Substitutions in a nanobody against thioredoxin

The target is a bacterial thioredoxin: MATIDVTDSTFEATVLKSDKPVLVDFWADWCGPCKQLSPVVEELSDKYEGQMVFAKIDTNANTATPMNYQVMALPTLLVFKDGQVVNQITGATTKAKLVQAIEGSL

The starting nanobody, numbered sequentially along its chain, is: QVQLVETGGGLVQAGGSLRLSCAASGRTISNFFIAWFRQAPGTEREFVALIKPDGRTYYADSVKGRFVISRDNDKNMAYLQMNSLKSEDTAIYYCGAGEFDEENGVYFLFPSFYWGQGTQVTVSS

Backbone model:
Amino acid sequence: MATIDVTDSTFEATVLKSDKPVLVDFWADWCGPCKQLSPVVEELSDKYEGQMVFAKIDTNANTATPMNYQVMALPTLLVFKDGQVVNQITGATTKAKLVQAIEGSL
Amino acid sequence: QVQLVETGGGLVQAGGSLRLSCAASGRTISNFFIAWFRQAPGTEREFVALIKPDGRTYYADSVKGRFVISRDNDKNMAYLQMNSLKSEDTAIYYCGAGEFDEENGVYFLFPSFYWGQGTQVTVSS
Repeated sequence: MATIDVTDSTFEATVLKSDKPVLVDFWADWCGPCKQLSPVVEELSDKYEGQMVFAKIDTNANTATPMNYQVMALPTLLVFKDGQVVNQITGATTKAKLVQAIEGSL
Repeated sequence: QVQLVETGGGLVQAGGSLRLSCAASGRTISNFFIAWFRQAPGTEREFVALIKPDGRTYYADSVKGRFVISRDNDKNMAYLQMNSLKSEDTAIYYCGAGEFDEENGVYFLFPSFYWGQGTQVTVSS
């Protein structure tokens, strides 16, 4: 599995200081669309291995990072490049839209 | 905008019980999910429990089997029954509300999840 679990405490090192773009999947266990999206994100993490880091953060256990980036909805995917948010997808989405966001951020 | 006020906190002995209330105003909450979070000094705020409009409930592992979330839509209230309390449950407890947009498959969290004074629960040994 190519996705990395991050926490509020590991977020800076794994996401902000990465030398590759990072897609961050904000999720919670009560969020049905989040759970439906998870296998798609996992599949894409294998496809783009070496080009992009794929991280996921459990918003039940980690509340500071969503607050800091004003993540006000779930599911939310943020794409970071050089420590900055360069793309965002909110709500249920398709693999095609995810591929577009990933490709546009590489 | 919905306004939420938490009440019912206090000092309780370990093993005891408390019932927290979340009173809503401004809008009826019948279509909202309601959630409780807590924050102890020196820690991050953490999820405790959530109840959906249809009555389905979700709990953090640390409270499963001890806490029960409920709602009373007629009174515009939600409740958190806390049983078998432990010192680790000492925290400020916050309630919040949000909506599910079924068309777009997205849960919107109102700012009130992160606003308000909360209610202090202190569990002594």

Every structure and every change in binding described here comes from a computational prediction, not from an experiment.

Trial 1 combines Y58I, Y107N and F108V. The binder's Y58, in CDR2, rests on target W30. In CDR3, Y107 covers target W30, C31 and P33 and forms a backbone hydrogen bond with L74, while F108 meets target A73. The variant comes out far behind the starting design in the prediction. It has no reliable placement on the target, and although the loss of aromatic surface is a plausible cause, no single substitution can be blamed.

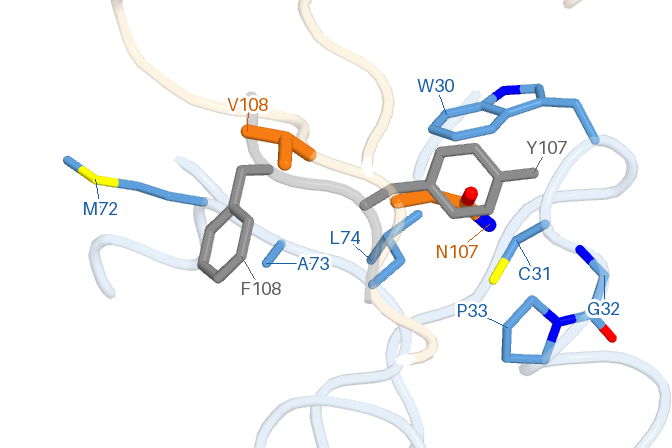
Y107N and F108V near target W30, P33 and A73, with old side chains in gray, new ones in orange and target residues in blue. In every panel, a dashed line is a polar contact in that particular model; the description keeps to bonds found in a majority of the models.

Trial 2 makes Y58V, F100R and N104F. Y58 touches target W30, and in CDR3, F100 leans on target P33 and N104 pairs its backbone with that of target A92. The prediction puts this combination far behind. With no dependable complex to inspect, the effects of the three substitutions cannot be separated.

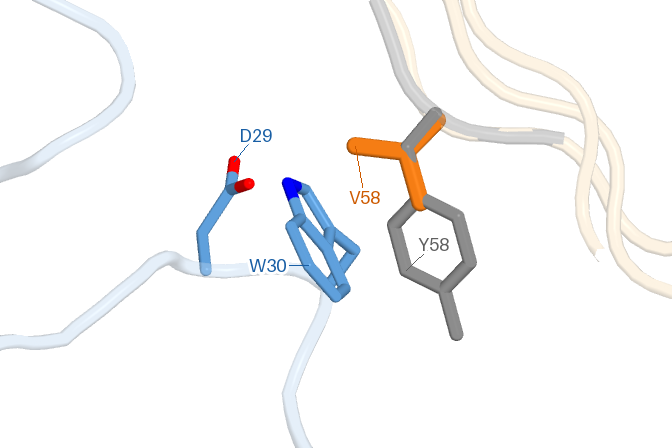
Y58V beside target D29 and W30, with the variant laid onto the earlier design's pose.

In trial 3, L50Q, Y58E and Y107F alter binder residues that all touch target W30. This variant also comes out far behind, with its position on the target uncertain. Polar side chains at 50 and 58 may be poor partners for the tryptophan ring, though Y107F could also be responsible.

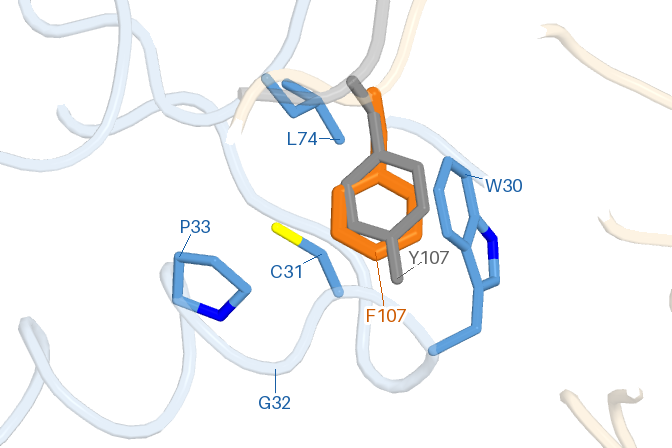
Y107F with target W30, C31, P33 and L74.

Trial 4 is L109I, in CDR3, where the leucine lies against target W30 and M72 and hydrogen bonds to M72 through the backbone. It comes out far ahead in the prediction and replaces the starting design as the incumbent. I109 keeps the hydrogen bond and nestles against target M72 and L74. Isoleucine is similarly hydrophobic but branches closer to the backbone, which may suit the extended shape of the loop where it pairs with the target.

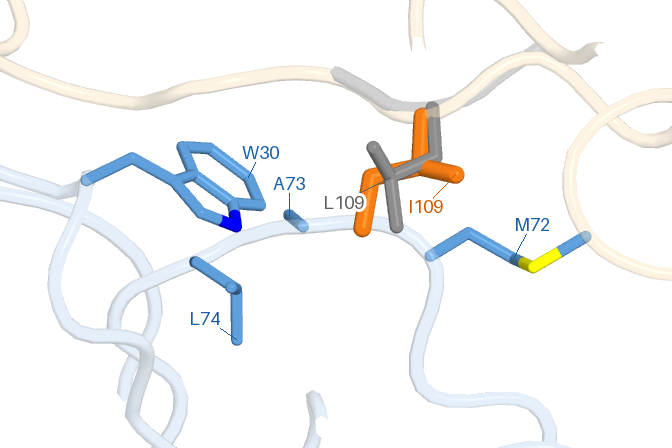
L109I among target W30, M72, A73 and L74.

Trial 5 applies Y107F to the new incumbent, whose tyrosine touches target W30 and P33 and bonds to the backbone of L74. The result is far behind, and no binding geometry is predicted with confidence. Only the hydroxyl has been removed, so it appears to matter, although the tyrosine's contacts do not show why.

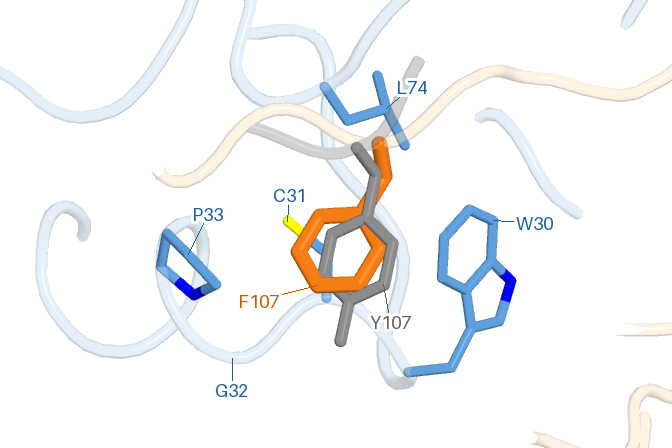
Y107F next to target W30, P33 and L74.

Trial 6, F108K, replaces the ring that sits on target A73. The lysine variant comes out far behind the incumbent and cannot be placed reliably. A flexible, charged side chain is probably a poor cover for the nonpolar methyl group of alanine.

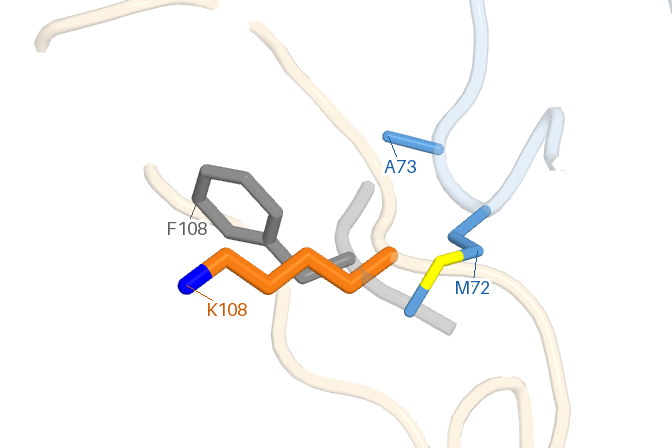
F108K beside target M72 and A73.

Trial 7 exchanges the same ring over target A73 for an aliphatic side chain, with F108I. This falls far behind in the prediction too, again without a trustworthy complex. Taken with the lysine result, it suggests that hydrophobic character is not enough and that the size or flat shape of phenylalanine counts.

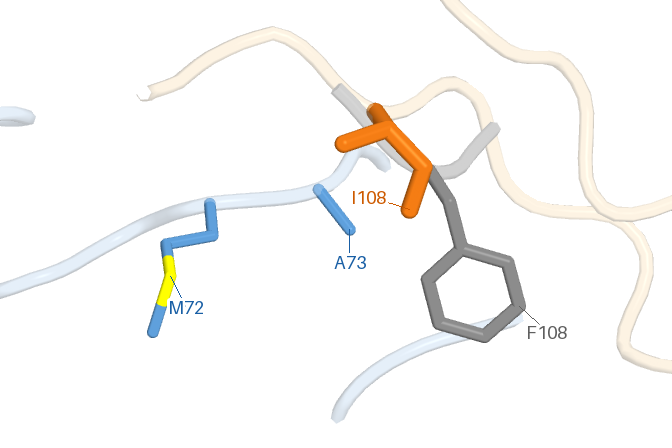
F108I beside target M72 and A73.

Trial 8 is V106Y, at a CDR3 residue that only grazes target A73, L74 and G91. It comes out behind. The tyrosine makes fuller contact, with target A73, T90 and G91, but the binder's F108 loses its hold on target A73. The larger side chain may gain its contacts at the expense of a more useful one nearby.

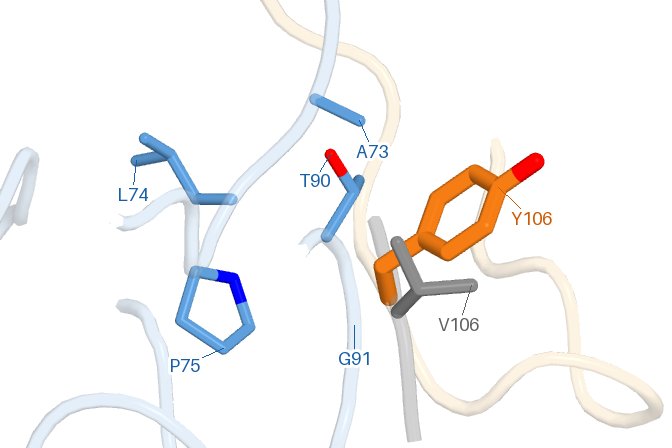
V106Y with target A73, T90 and G91.

In trial 9, F100W enlarges a residue that has no consistent contact with the target in the incumbent. The prediction places it far behind. W100 reaches target P33, but the binder's Y107 comes off that proline and G105 loses its backbone bond to target A92. The bigger ring seems to compete with Y107 and disturb the seating of the loop.

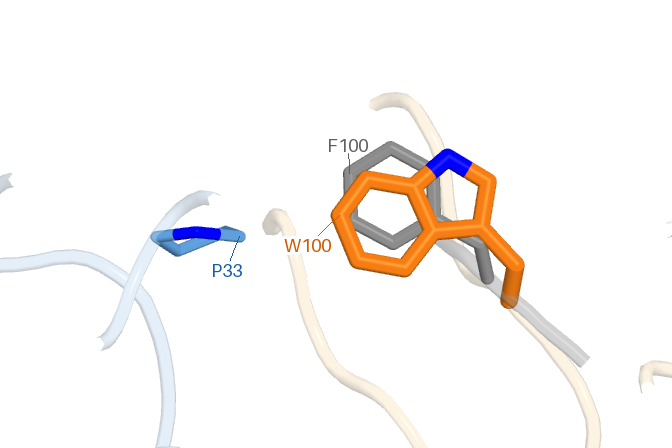
F100W next to target P33.

Trial 10 brings together N104F, G105F and V106L. N104 and G105 each pair with the backbone of target A92, and V106 brushes target A73, L74 and G91. The variant comes out far behind, with no settled placement. Added bulk, including at a flexible glycine, could distort the turn that presents those bonds, but the substitutions are not tested separately.

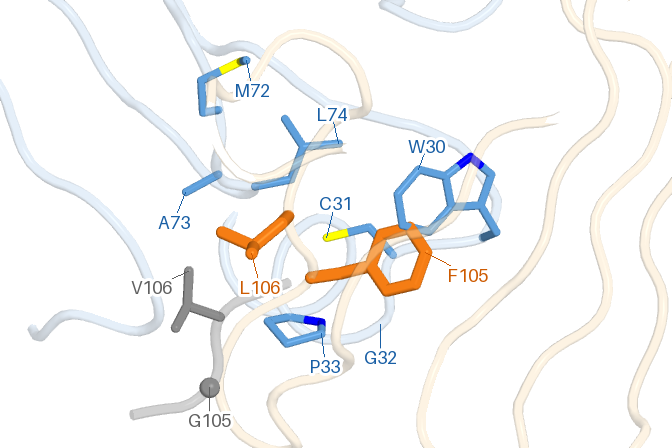
G105F and V106L near target P33, A73 and L74, with the variant laid onto the earlier design's pose.

Trial 11 makes K52F in CDR2, where the lysine lies along target W30 and donates a hydrogen bond to its backbone. This comes out ahead in the prediction, so the incumbent now carries L109I and K52F. F52 gives up the hydrogen bond but stays against target W30. Contact between the aromatic rings, with no charge to shield from water, may more than repay the lost bond.

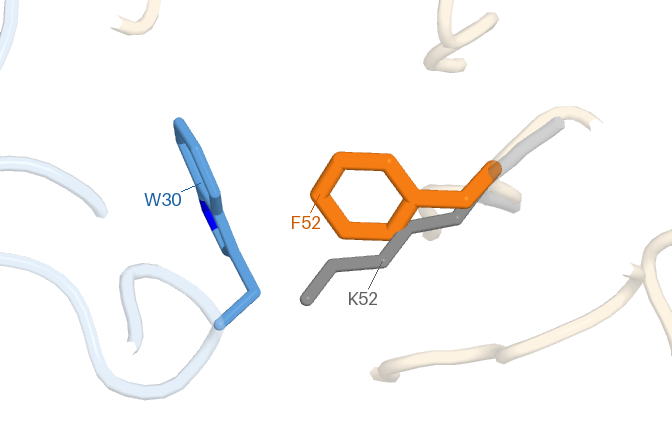
K52F beside target W30.

Trial 12 is Y114W, at a position near the end of CDR3 that makes no lasting contact with the target. It ends up far behind the incumbent. W114 meets target T59, T63 and M67, and framework residue F47 gains contact with target W30. However, the binder's F52, I109 and F110 part from target W30, V71 and T63, respectively. In this background the tryptophan appears to shift the interface, costing more than it adds.

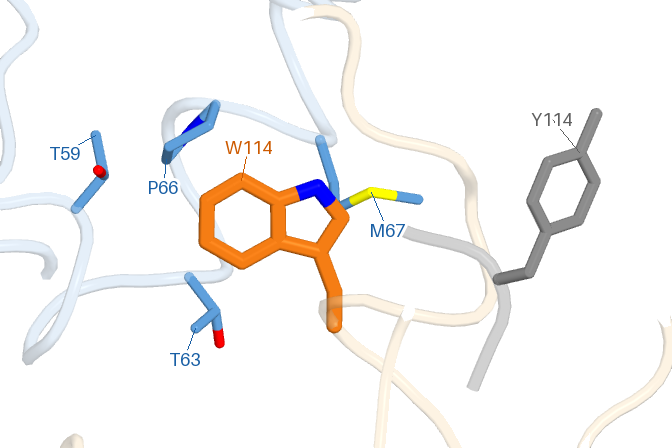
Y114W with target T59, T63 and M67, with the old binder laid onto the new pose.

Trial 13, Y107P, replaces the tyrosine that spans target W30 and P33 and pairs with the backbone of L74. Proline comes out far behind, and the modelled complex is unreliable. Like asparagine and phenylalanine, it lacks the phenol group, and it also has no backbone NH, which may disrupt the pairing.

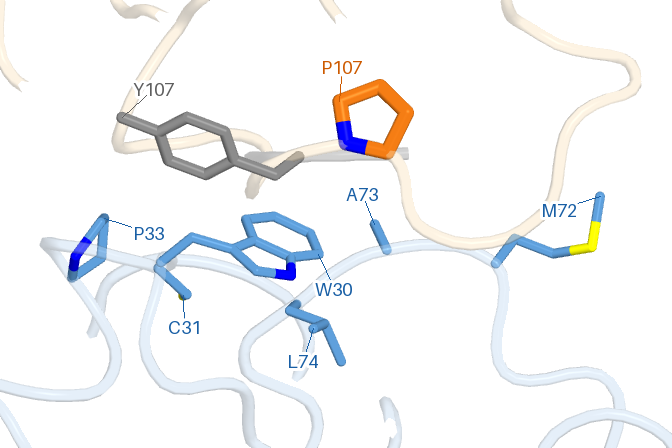
Y107P near target W30, P33 and L74.

In trial 14, Y58M changes a residue that now touches both D29 and W30 of the target. The prediction leaves it far behind, with no clear binding geometry. This isolates position 58 and suggests that a flexible hydrophobic chain cannot stand in for the tyrosine ring.

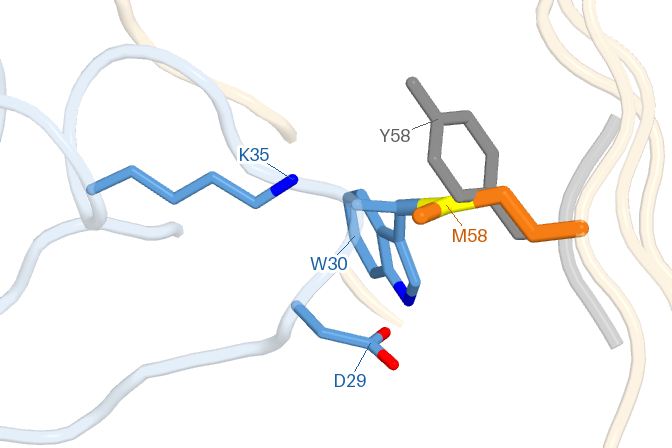
Y58M with target D29, W30 and K35.

Trial 15 combines L50S, F108N and P111Y. L50 touches target W30, F108 covers target A73, and P111 fits against target P66, M67 and M72. Together they come out far behind, and the binder's placement is uncertain. Either the loss of nonpolar surface at 50 and 108 or crowding at 111 could account for it.

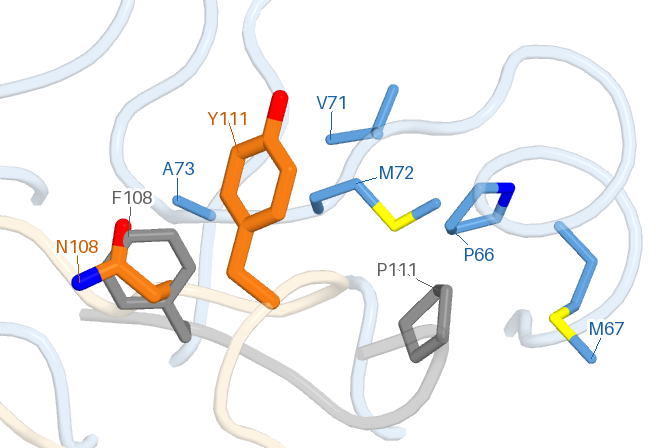
P111Y and F108N near target P66, M67, M72 and A73, with the variant laid onto the earlier design's pose.

Trial 16 is F110R, at a CDR3 ring that rests on target T63, P66 and M67. Arginine comes out far behind in the prediction and yields no dependable complex. That largely nonpolar patch probably offers little to compensate for burying a charge.

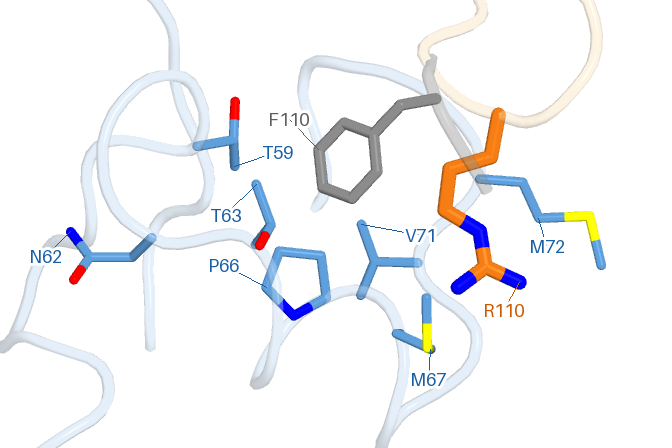
F110R among target T63, P66 and M67.

Trial 17 changes each CDR, with F33V, Y58S and S112L. F33 touches target W30, Y58 touches target D29 and W30, and S112 sits against target M72 and hydrogen bonds to its backbone. The variant lands far behind and cannot be positioned with confidence. It thins the aromatic cover of target W30 and removes the hydroxyl at 112, either of which may contribute.

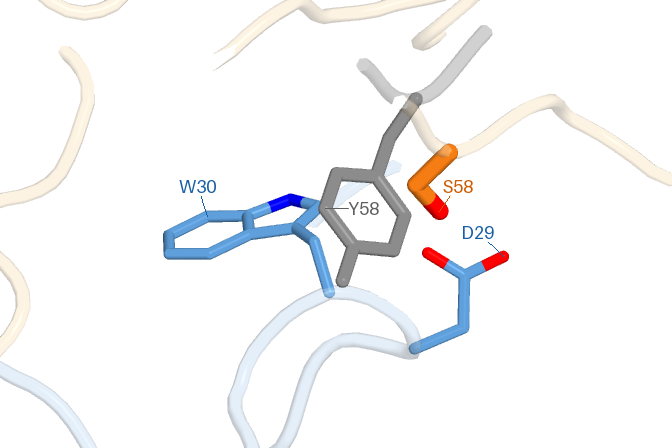
Y58S beside target D29 and W30.

Trial 18 makes F52K, I109W and Y114W. F52 rests on target W30, I109 touches target W30 and V71 through L74 while pairing with the M72 backbone, and Y114 has no regular partner. The combination comes out ahead in the prediction and becomes the incumbent. K52 restores its hydrogen bond to target W30, W109 lies against target W30 and M72 with the backbone bond intact, and W114 settles on target M67 and M72. Elsewhere, the binder's F37 reaches target T63, F47 gains a backbone bond to target N60, and F100 returns to target P33, while F110 leaves target T63, P66 and M67. Y114W alone is far behind and F52K undoes an earlier gain, so the substitutions may depend on one another, or W109 may outweigh the other two. The trial cannot distinguish these explanations.

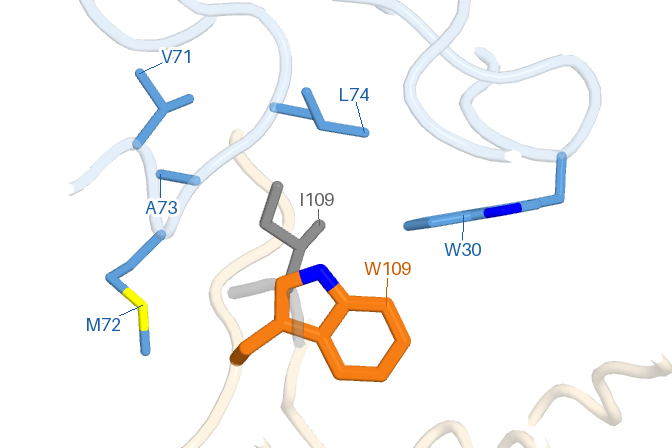
I109W with target W30, V71, M72, A73 and L74.

Trial 19, F110A, trims a ring that now only skims target M72. It comes out far behind, and the incumbent stays. A110 has no persistent contact with the target. So small a loss of contact does not explain the result, though the ring may help hold CDR3 in shape.

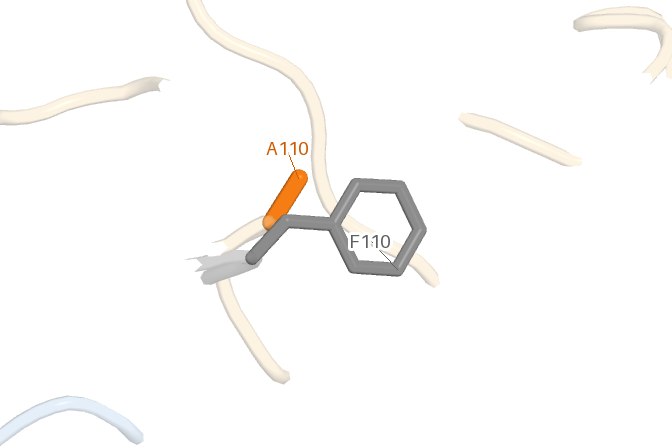
F110A, with no target residue close enough to be drawn.

The best design overall is that of trial 18. It differs from the start by L109W and Y114W, comes out far ahead of it, and has a confidently predicted interface. Its sequence is: QVQLVETGGGLVQAGGSLRLSCAASGRTISNFFIAWFRQAPGTEREFVALIKPDGRTYYADSVKGRFVISRDNDKNMAYLQMNSLKSEDTAIYYCGAGEFDEENGVYFWFPSFWWGQGTQVTVSS

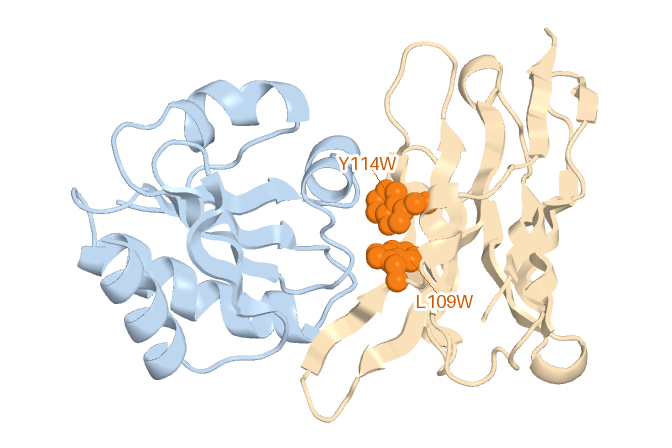
The whole final complex, with the target in pale blue, the binder in pale orange and the side chains that differ from the start as orange spheres.

The predictions favor a binder that surrounds target W30 with aromatic and nonpolar side chains, here F33, F47, L50, Y58, Y107 and W109. Tyrosine is preferred over everything tried at 58 and 107. Binder position 52 can serve with a hydrogen-bonding lysine or with phenylalanine, which is ahead in the I109 background. CDR3 pairs its backbone with the target, joining 104 and 105 to target A92, 107 to target L74, and 109 to target M72, while framework residues add contacts at target N60 and T63.

Along CDR3, the predictions favor phenylalanine at 108 and 110 and a hydrophobic residue at 109: isoleucine as a single substitution, or tryptophan together with K52 and a W114 that covers target M67 and M72. They disfavor extra bulk at 100 and across 104 to 106, charges at 108 and 110, proline at 107, and Y114W alone in the background tested. New contacts tend not to help predicted binding when they dislodge Y107 or F108, and even a ring that hardly meets the target can be costly to remove.